# Mutating a minibinder against an HxlR-type helix-turn-helix protein

The surface covered by this binder, on a bacterial HTH hxlR-type domain-containing protein, was largely helical, with hydrophobic side chains lying among charged ones, many of them arginines. All structures and binding effects described here were computed, and none was measured.

Target sequence: MAVSVAEAEWRPDGETMCPYRLVLEHVTSRWGVLVLINLLDHPHRFSELRRAISEVRPVSEKMLTQTLQTLERDGMVHRDAKPVIPPRVDYSLTDLGREAAEQVRGLAEWTRVRMGEVREAREAYDAAKGQR

Starting minibinder, 70 residues: SYSITVRELKRYMKGVPGEMVDDMVRYMSGRGVDVEPNPEDPDAAIITFKSEADMKRRARLAFTIALFAA

A model of the two together, with the target as the first chain:
């Protein structure tokens, strides 16, 4: 799969895909969502963000860094590198990132609110096919 | 302040598996939400929020976290 470096940046395996689909995948990925939702609450330093995420699902420094870079490149996350010793880097949501986080949160809430109807539909389907 | 038990939160989160609500409480613990555990009845643990609105906001965020972390 010989793709230019520019094209590979949209998908690591070098496949070209629709930019809309790629950004959608970034903001709905496990690590993307965990970053967006934690930053929706308030800005974090890198170590604080890693700790917060790792309390529910352990994340490596490399994975978190890659996720933050992807979201920064998409314009969702702002990286504020303080000129101090030792270096301090703060992460926050841009206005665009806040909008994306709210959409994902809304979709999650929709599943919670509507799961009763989904369960009923699944039960009816299974009963009709003789499955229980 | 606004205090509810884990049992009351599970009632509010009707339809969500209890284990997922337990994960939500774990996520919220120490992030501006105080949890007083009850070793004899975990569902009687007391969760204290700043307000009812704060409880609802935090529950929605914690549910999203629990859902995508699973």
């Amino acid at each position: 799969m010989a793709v230019s470096v520019a094209e590979a940046e949209w998908r690591p395996d070098g496949e070209t895909m629709c930019p809309y689909r790629l950004v959608l995948e970034h903001v709905t990925s496990r690590w993307g969502v965990l970053v967006l939702i934690n930053l929706l609450d308030h800005p974090h330093r890198f170590s604080e963000l890693r700790r917060a995420i790792s309390e529910v699902r352990p994340v490596s420094e490399k994975m978190l860094t890659q996720t933050l870079q992807t979201l920064e490149r998409d314009g969702m996350v702002h990286r504020d590198a303080k000129p101090v010793i030792p270096p301090r880097v703060d992460y926050s949501l841009t206005d665009l990132g806040r909008e994306a986080a709210e959409q994902v949160r809304g979709l999650a809430e929709w599943t919670r609110v509507r799961m009763g109807e989904v369960r009923e539909a699944r039960e009816a389907y299974d009963a009709a096919k003789g499955q229980r | 302040s606004y205090s509810i038990t884990v049992r009351e939160l599970k009632r509010y989160m009707k339809g969500v598996p209890g284990e997922m609500v337990d994960d939500m409480v774990r996520y919220m613990s120490g992030r501006g939400v105080d949890v007083e555990p009850n070793p004899e009845d975990p569902d009687a643990a007391i969760i204290t929020f700043k307000s009812e609105a704060d409880m609802k906001r935090r529950a929605r965020l914690a549910f999203t976290i629990a859902l995508f972390a699973a």

The target's Val33, Leu34, Ile37, Val56, Val104 and Ala108 formed the nonpolar part of the site, while Arg30, Asp41, Arg57, Arg105, Glu109, Arg112 and Arg119 supplied its charges. The binder laid its third helix across this surface, with further contacts from its second helix and an earlier loop. Each candidate was made from, and compared with, the best design so far, called the template.

## Candidate 1: Tyr27His + Phe68Ile

Binder Tyr27, in the second helix, hydrogen-bonded to target Asn38 and rested against Val56. Binder Phe68, in the third, touched target Val33 and Val104 and made a backbone hydrogen bond to Arg30. With both replaced, the candidate was predicted to bind far worse. It could not be placed reliably on the target, and neither mutation could be blamed alone.

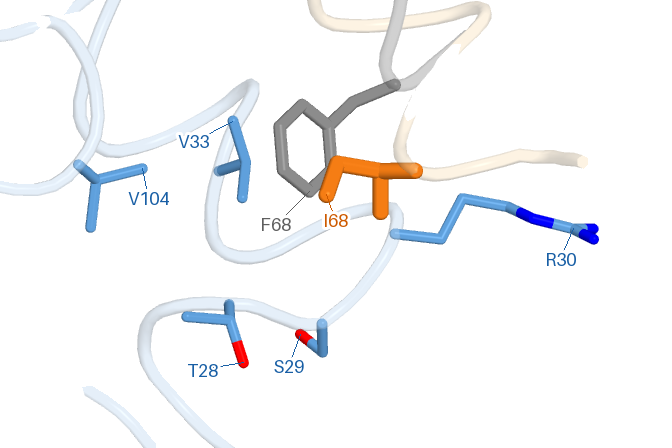
Phe68Ile near target Arg30, Val33 and Val104, with the old side chain gray, the new one orange and the target's residues blue. In every panel, a dashed line is a polar contact in that particular model; only those that persist from model to model count as bonds in the text.

## Candidate 2: Gly30Ala

Gly30, in the binder's second helix, had no consistent contact with the target. Alanine was predicted to be tolerated, ranking about level, and the template was kept. The added methyl group reached target Glu55, apparently too small a gain to matter.

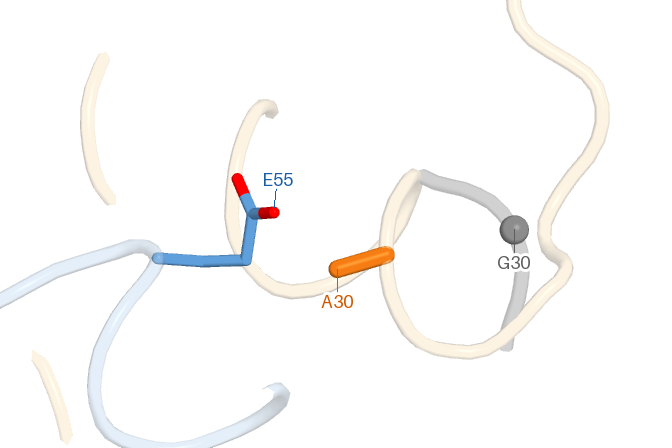
Gly30Ala beside target Glu55, with the old binder laid onto the new pose.

## Candidate 3: Ala69Thr

At the end of the third helix, binder Ala69 lay against target Leu34 and Val56 and formed a backbone hydrogen bond with Arg57. The predicted effect of threonine was negative. Its contacts were uncertain, but a side chain that branches next to the backbone may have sat awkwardly in this helical turn.

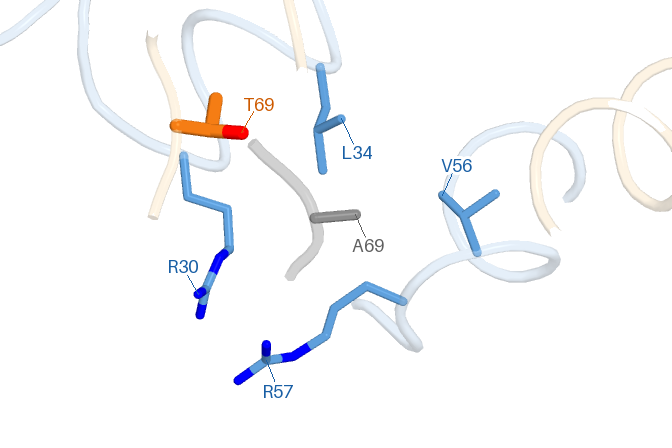
Ala69Thr near target Leu34, Val56 and Arg57, with the variant laid onto the earlier design's pose.

## Candidate 4: Arg31Leu + Ala69Leu

Leucine replaced both binder Arg31, a second-helix residue that only grazed target Ala52, and binder Ala69, beside target Leu34 and Val56. The pair ranked about the same as the template and was not retained. Leu31 settled against Ala52, while Leu69 kept alanine's contacts and added packing against target Ile53 and Arg57. Binder Ile65 lost touch with Val56, so gains and losses may have cancelled.

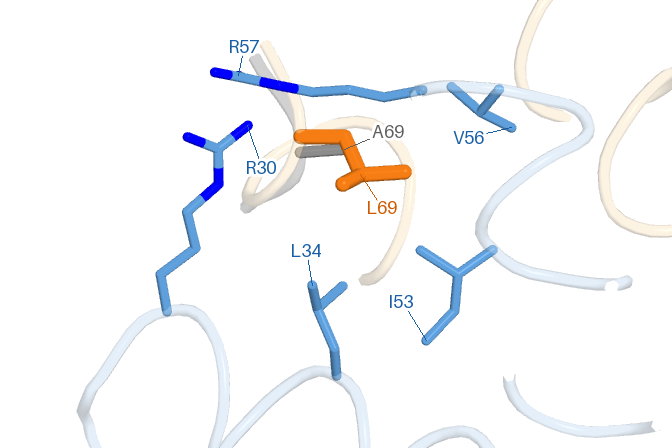
Ala69Leu among target Leu34, Ile53, Val56 and Arg57.

## Candidate 5: Phe63Val

Phe63, in the binder's third helix, rested on target Ala108 and Arg112. Valine was predicted to be severely damaging. No dependable binding arrangement emerged; the short, branched side chain probably could not span the surface that the ring had covered.

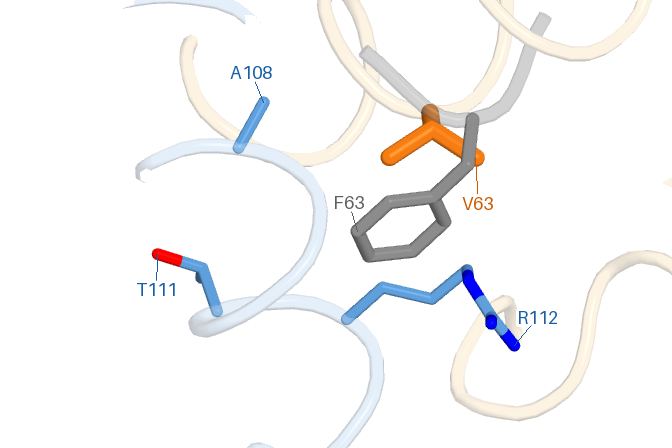
Phe63Val with target Ala108, Thr111 and Arg112.

## Candidate 6: Gly15Gln + Thr64Met

The binder's loop residue Gly15 made a backbone hydrogen bond to target Arg119, and its third-helix Thr64 touched target Ile37 and Ala108. This candidate ranked lower, and its position on the target was unclear. Glutamine may have restricted the loop, or methionine may have crowded the helix contact, but the two effects were not separated.

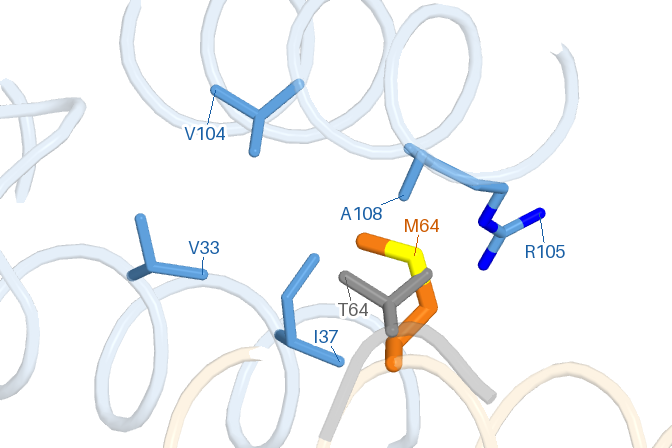
Thr64Met near target Ile37, Val104, Arg105 and Ala108.

## Candidate 7: Phe63Met

Methionine took the place of the binder's Phe63 ring, which lay against target Ala108 and Arg112. The predicted effect was strongly negative, leaving no trustworthy contacts to inspect. Since methionine is long and nonpolar, hydrophobic character alone seemed insufficient here.

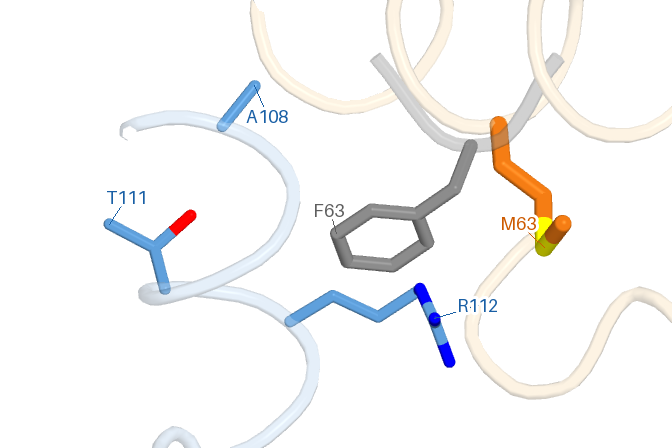
Phe63Met beside target Ala108, Thr111 and Arg112.

## Candidate 8: Phe68His

Binder Phe68, the neighbor of target Val33 and Val104, was changed on its own to histidine. The candidate ranked far lower and had no well-defined placement. A smaller, more polar ring was plausibly a poor partner for valines, which offer its nitrogens no side-chain hydrogen bonds.

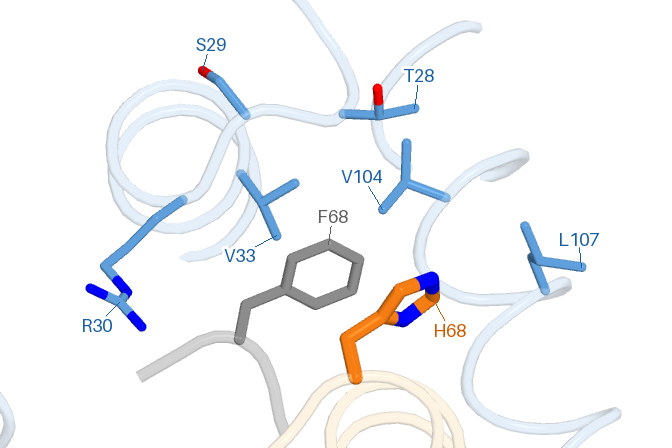
Phe68His near target Thr28, Val33 and Val104, with the variant laid onto the earlier design's pose.

## Candidate 9: Phe63Trp

This mutation enlarged the binder ring that touched target Ala108 and Arg112. The tryptophan variant was predicted to bind far worse, with its geometry unresolved. Together with valine and methionine, it suggested that position 63 depended on the particular size and shape of phenylalanine.

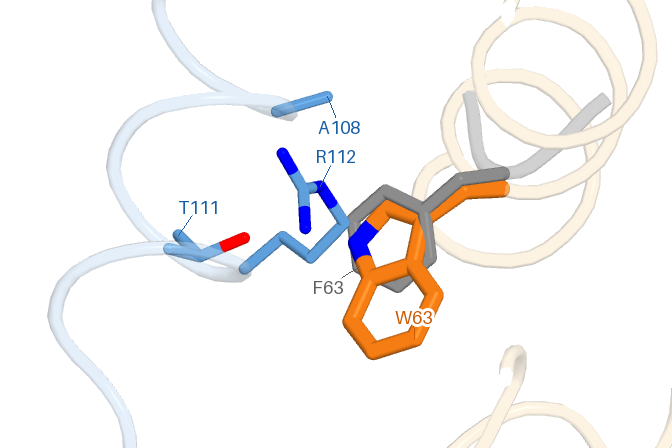
Phe63Trp alongside target Ala108, Thr111 and Arg112.

## Candidate 10: Arg31Asn + Ile65Leu

Binder Arg31 brushed target Ala52, whereas binder Ile65, in the third helix, nestled against target Leu34, Ile37 and Val56. The two mutations were predicted to be highly damaging, and the complex could not be modelled with confidence. Leucine's different branching may have spoiled a close fit, although asparagine could also have contributed.

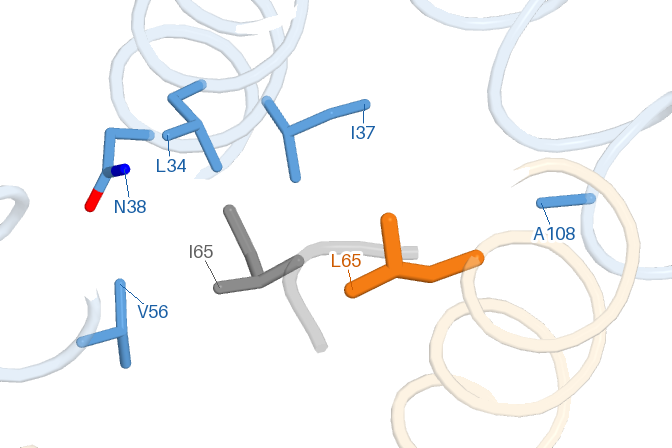
Ile65Leu near target Leu34, Ile37 and Val56, with the variant laid onto the earlier design's pose.

## Candidate 11: Arg31Tyr + Ala69Glu

Tyrosine replaced binder Arg31, near target Ala52, and glutamate replaced binder Ala69, which contacted target Leu34, Val56 and Arg57. The predicted effect was roughly neutral, so the starting design remained the template.

Tyr31 hydrogen-bonded to target Asn38, and Glu69 formed salt bridges with target Arg30 and Arg57. Binder Arg58 also paired with target Asp41, and binder Leu61 reached target Leu40 and Asp41. However, binder Phe68 and Ala70 lost their backbone hydrogen bonds to Arg30. Those losses, and the cost of stripping water from charged groups, may have offset the gains.

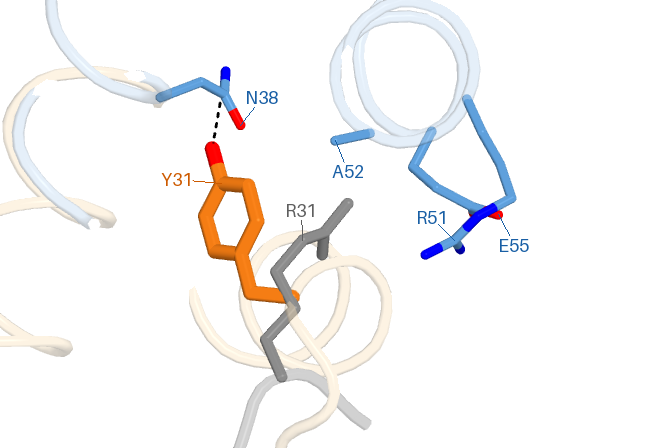
Arg31Tyr with target Asn38, Arg51, Ala52 and Glu55.

## Candidate 12: Tyr27Ala + Ser29Lys

Both mutations lay in the binder's second helix, where Tyr27 contacted target Asn38 and Val56 and Ser29 had no lasting partner. This candidate was predicted to bind far better and became the template.

Ala27 only skimmed Val56, while Lys29 lay against target Glu55. Binder Asp23 gained a salt bridge to target Arg57, and binder Arg26 met Glu55 and Val56. Binder Phe68 lost its backbone bond to target Arg30, and binder Ala69 its contact with Val56. Removing the bulky tyrosine may have let more of the helix engage the target, though neither mutation was tested alone.

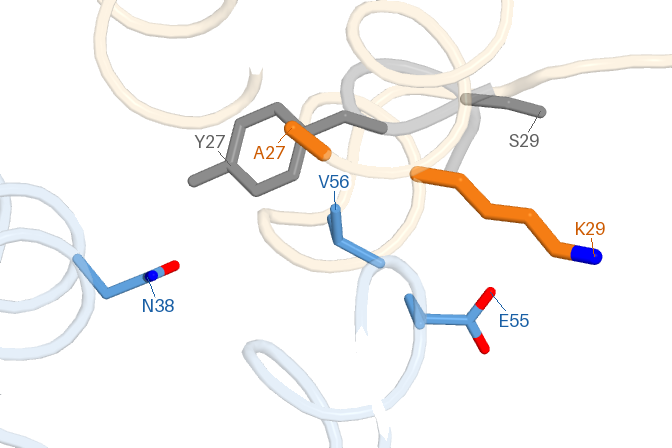
Tyr27Ala + Ser29Lys near target Asn38, Glu55 and Val56.

## Candidate 13: Arg31His + Thr64Phe

In the new template, binder Arg31 touched target Asn38 and formed a salt bridge with Asp41. Binder Thr64 was surrounded by target Ile37, Val104, Arg105 and Ala108. The double mutant ranked far lower, without a reliable bound structure. Histidine probably could not maintain the salt bridge, and phenylalanine may have overfilled threonine's space; either could account for the drop.

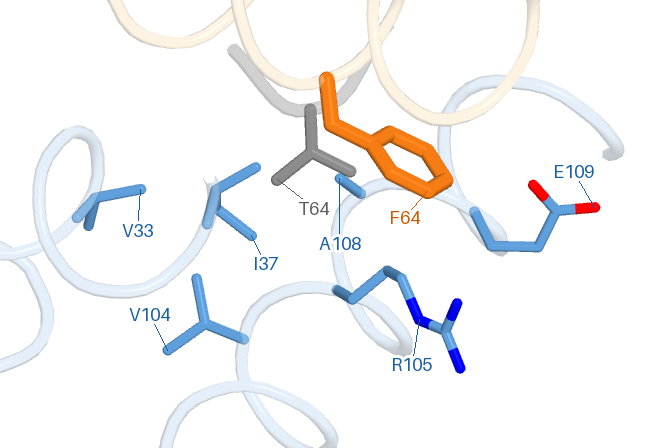
Thr64Phe among target Ile37, Val104, Arg105 and Ala108.

## Candidate 14: Leu61Asp

Leu61, in the binder's third helix, leaned on target Ile37 and Arg105. Aspartate was predicted to be advantageous, and it joined Tyr27Ala + Ser29Lys in the template.

Asp61 still touched Ile37 and now formed a salt bridge with Arg105. Binder Arg31 gained packing against Ile37 and binder Arg60 against Arg105, while binder Thr64 lost its Arg105 contact. The new carboxylate also sat near the like-charged target Asp41, which lost its salt bridge to binder Arg57. Pairing with Arg105 apparently outweighed these costs.

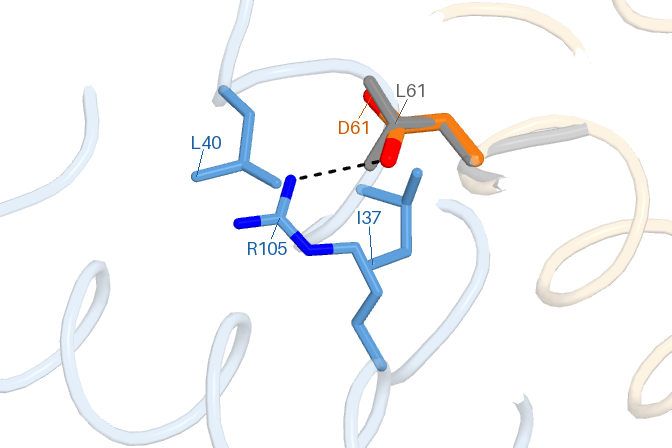
Leu61Asp beside target Ile37, Leu40 and Arg105.

## Candidate 15: Gly15Pro + Ile65Phe

Binder Gly15 still bonded through its backbone to target Arg119, and binder Ile65 still touched target Leu34, Ile37 and Val56. Changing both had a strongly negative predicted effect.

Pro15 made no persistent contact, and Phe65 traded Ile37 for target Ile53. Although binder Phe68 regained its backbone bond to target Arg30, binder Asp23 lost its salt bridge and binder Arg26 its packing. The larger ring may have displaced the second helix, with proline's disruption of the loop contact possibly adding to the damage.

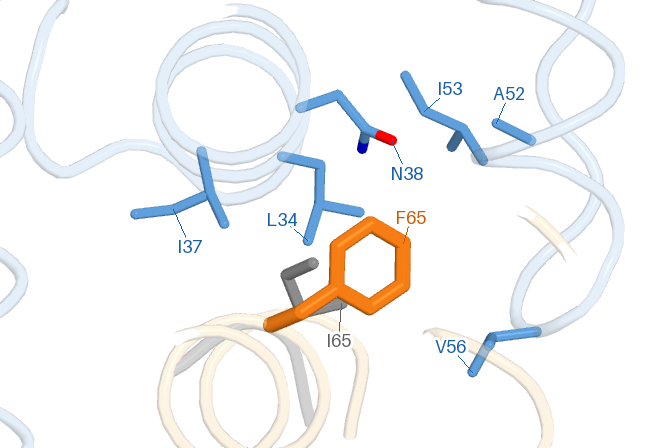
Ile65Phe among target Leu34, Ile37, Ile53 and Val56.

## Candidate 16: Gly30Tyr + Ile65Pro

Tyrosine replaced binder Gly30, which lay just within reach of target Ala52 and Glu55, and proline replaced binder Ile65, against target Leu34, Ile37 and Val56. The candidate was predicted to bind far worse.

Tyr30 hydrogen-bonded to the backbone of target Glu48 and lay along Arg51, Ala52 and Glu55, but Pro65 retained only Ile37. The second helix rearranged its hydrogen bonds and lost the salt bridge from binder Asp23. Proline, which covers less surface and interrupts helical hydrogen bonding, was a plausible cause, though it was not isolated.

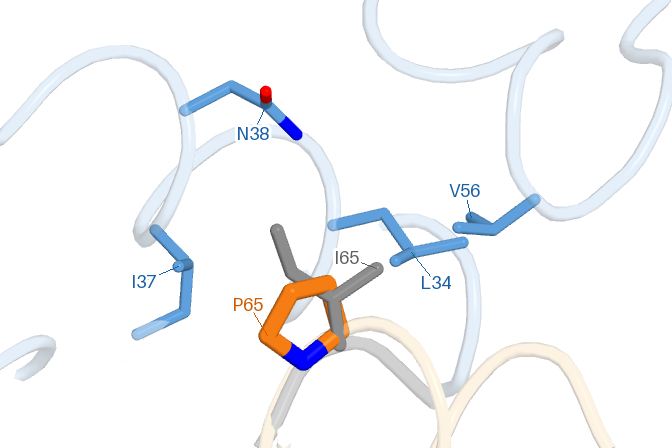
Ile65Pro with target Leu34, Ile37, Asn38 and Val56.

## Candidate 17: Ile65Trp

Here binder Ile65, in contact with target Leu34, Ile37 and Val56, was mutated alone. Tryptophan was predicted to be severely damaging. Like phenylalanine, it reached target Ile53 and gave up Ile37. The backbone bond from binder Phe68 to target Arg30 returned, but binder Asp23 lost its salt bridge, and binder Arg26 and Arg31 lost packing against target Glu55 and Ile37, respectively. Excess bulk at this position thus seemed enough to unsettle the neighboring helix.

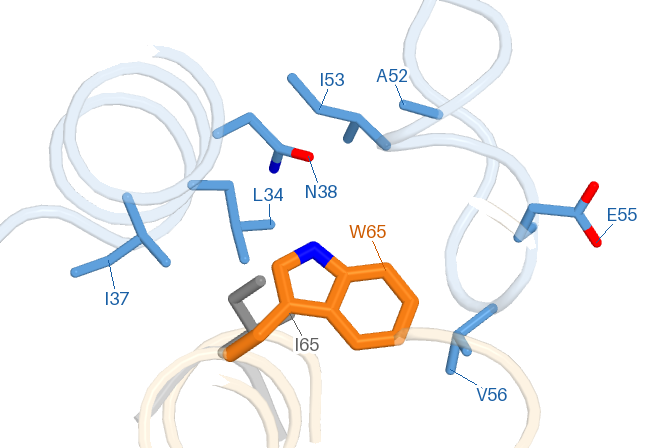
Ile65Trp near target Leu34, Ile37, Ile53 and Val56.

## The overall best design

Candidate 14, carrying Tyr27Ala + Ser29Lys + Leu61Asp, ranked highest. It was predicted to bind far better than the starting design, with a confidently modelled interface.

Final sequence: SYSITVRELKRYMKGVPGEMVDDMVRAMKGRGVDVEPNPEDPDAAIITFKSEADMKRRARDAFTIALFAA

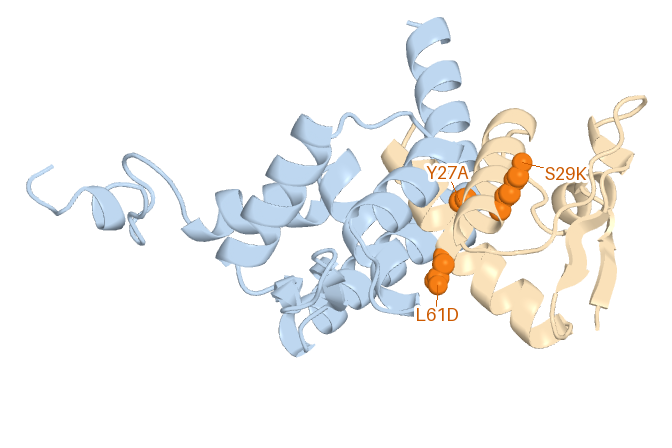
The whole final complex, with the target pale blue, the binder pale orange and the side chains that differ from the start as orange spheres.

## What this target wants from a binder

The predictions favored a closely fitted third helix. Binder Phe63 lay against target Ala108 and Arg112, the compact Thr64 against Ile37 and Ala108, Ile65 against Leu34, Ile37 and Val56, and Phe68 against Thr28, Val33 and Val104. Every candidate that altered one of these binder residues ranked lower, although position 64 was changed only in pairs. Binder Val16 and Leu67 added packing, and Gly15, Ala69 and Ala70 supplied backbone hydrogen bonds to target arginines.

Around that core, the predictions favored complementary charges: aspartate at binder position 61 facing target Arg105, accompanied by binder Asp23 facing target Arg57 and binder Arg31 facing target Asp41. They also preferred a small residue at position 27 combined with lysine at 29, an arrangement in which binder Arg26 reached target Glu55 and Val56.

The changes to avoid were reshaping Phe63, making position 68 smaller or more polar, enlarging Ile65 and, probably, putting proline in the third helix or bulk at position 64. Position 69 accepted leucine or glutamate in paired mutations, but threonine alone was disfavored. Extra contacts at positions 30, 31 and 69 brought no clear predicted gain, so a new contact was best judged alongside what the rest of the interface gave up.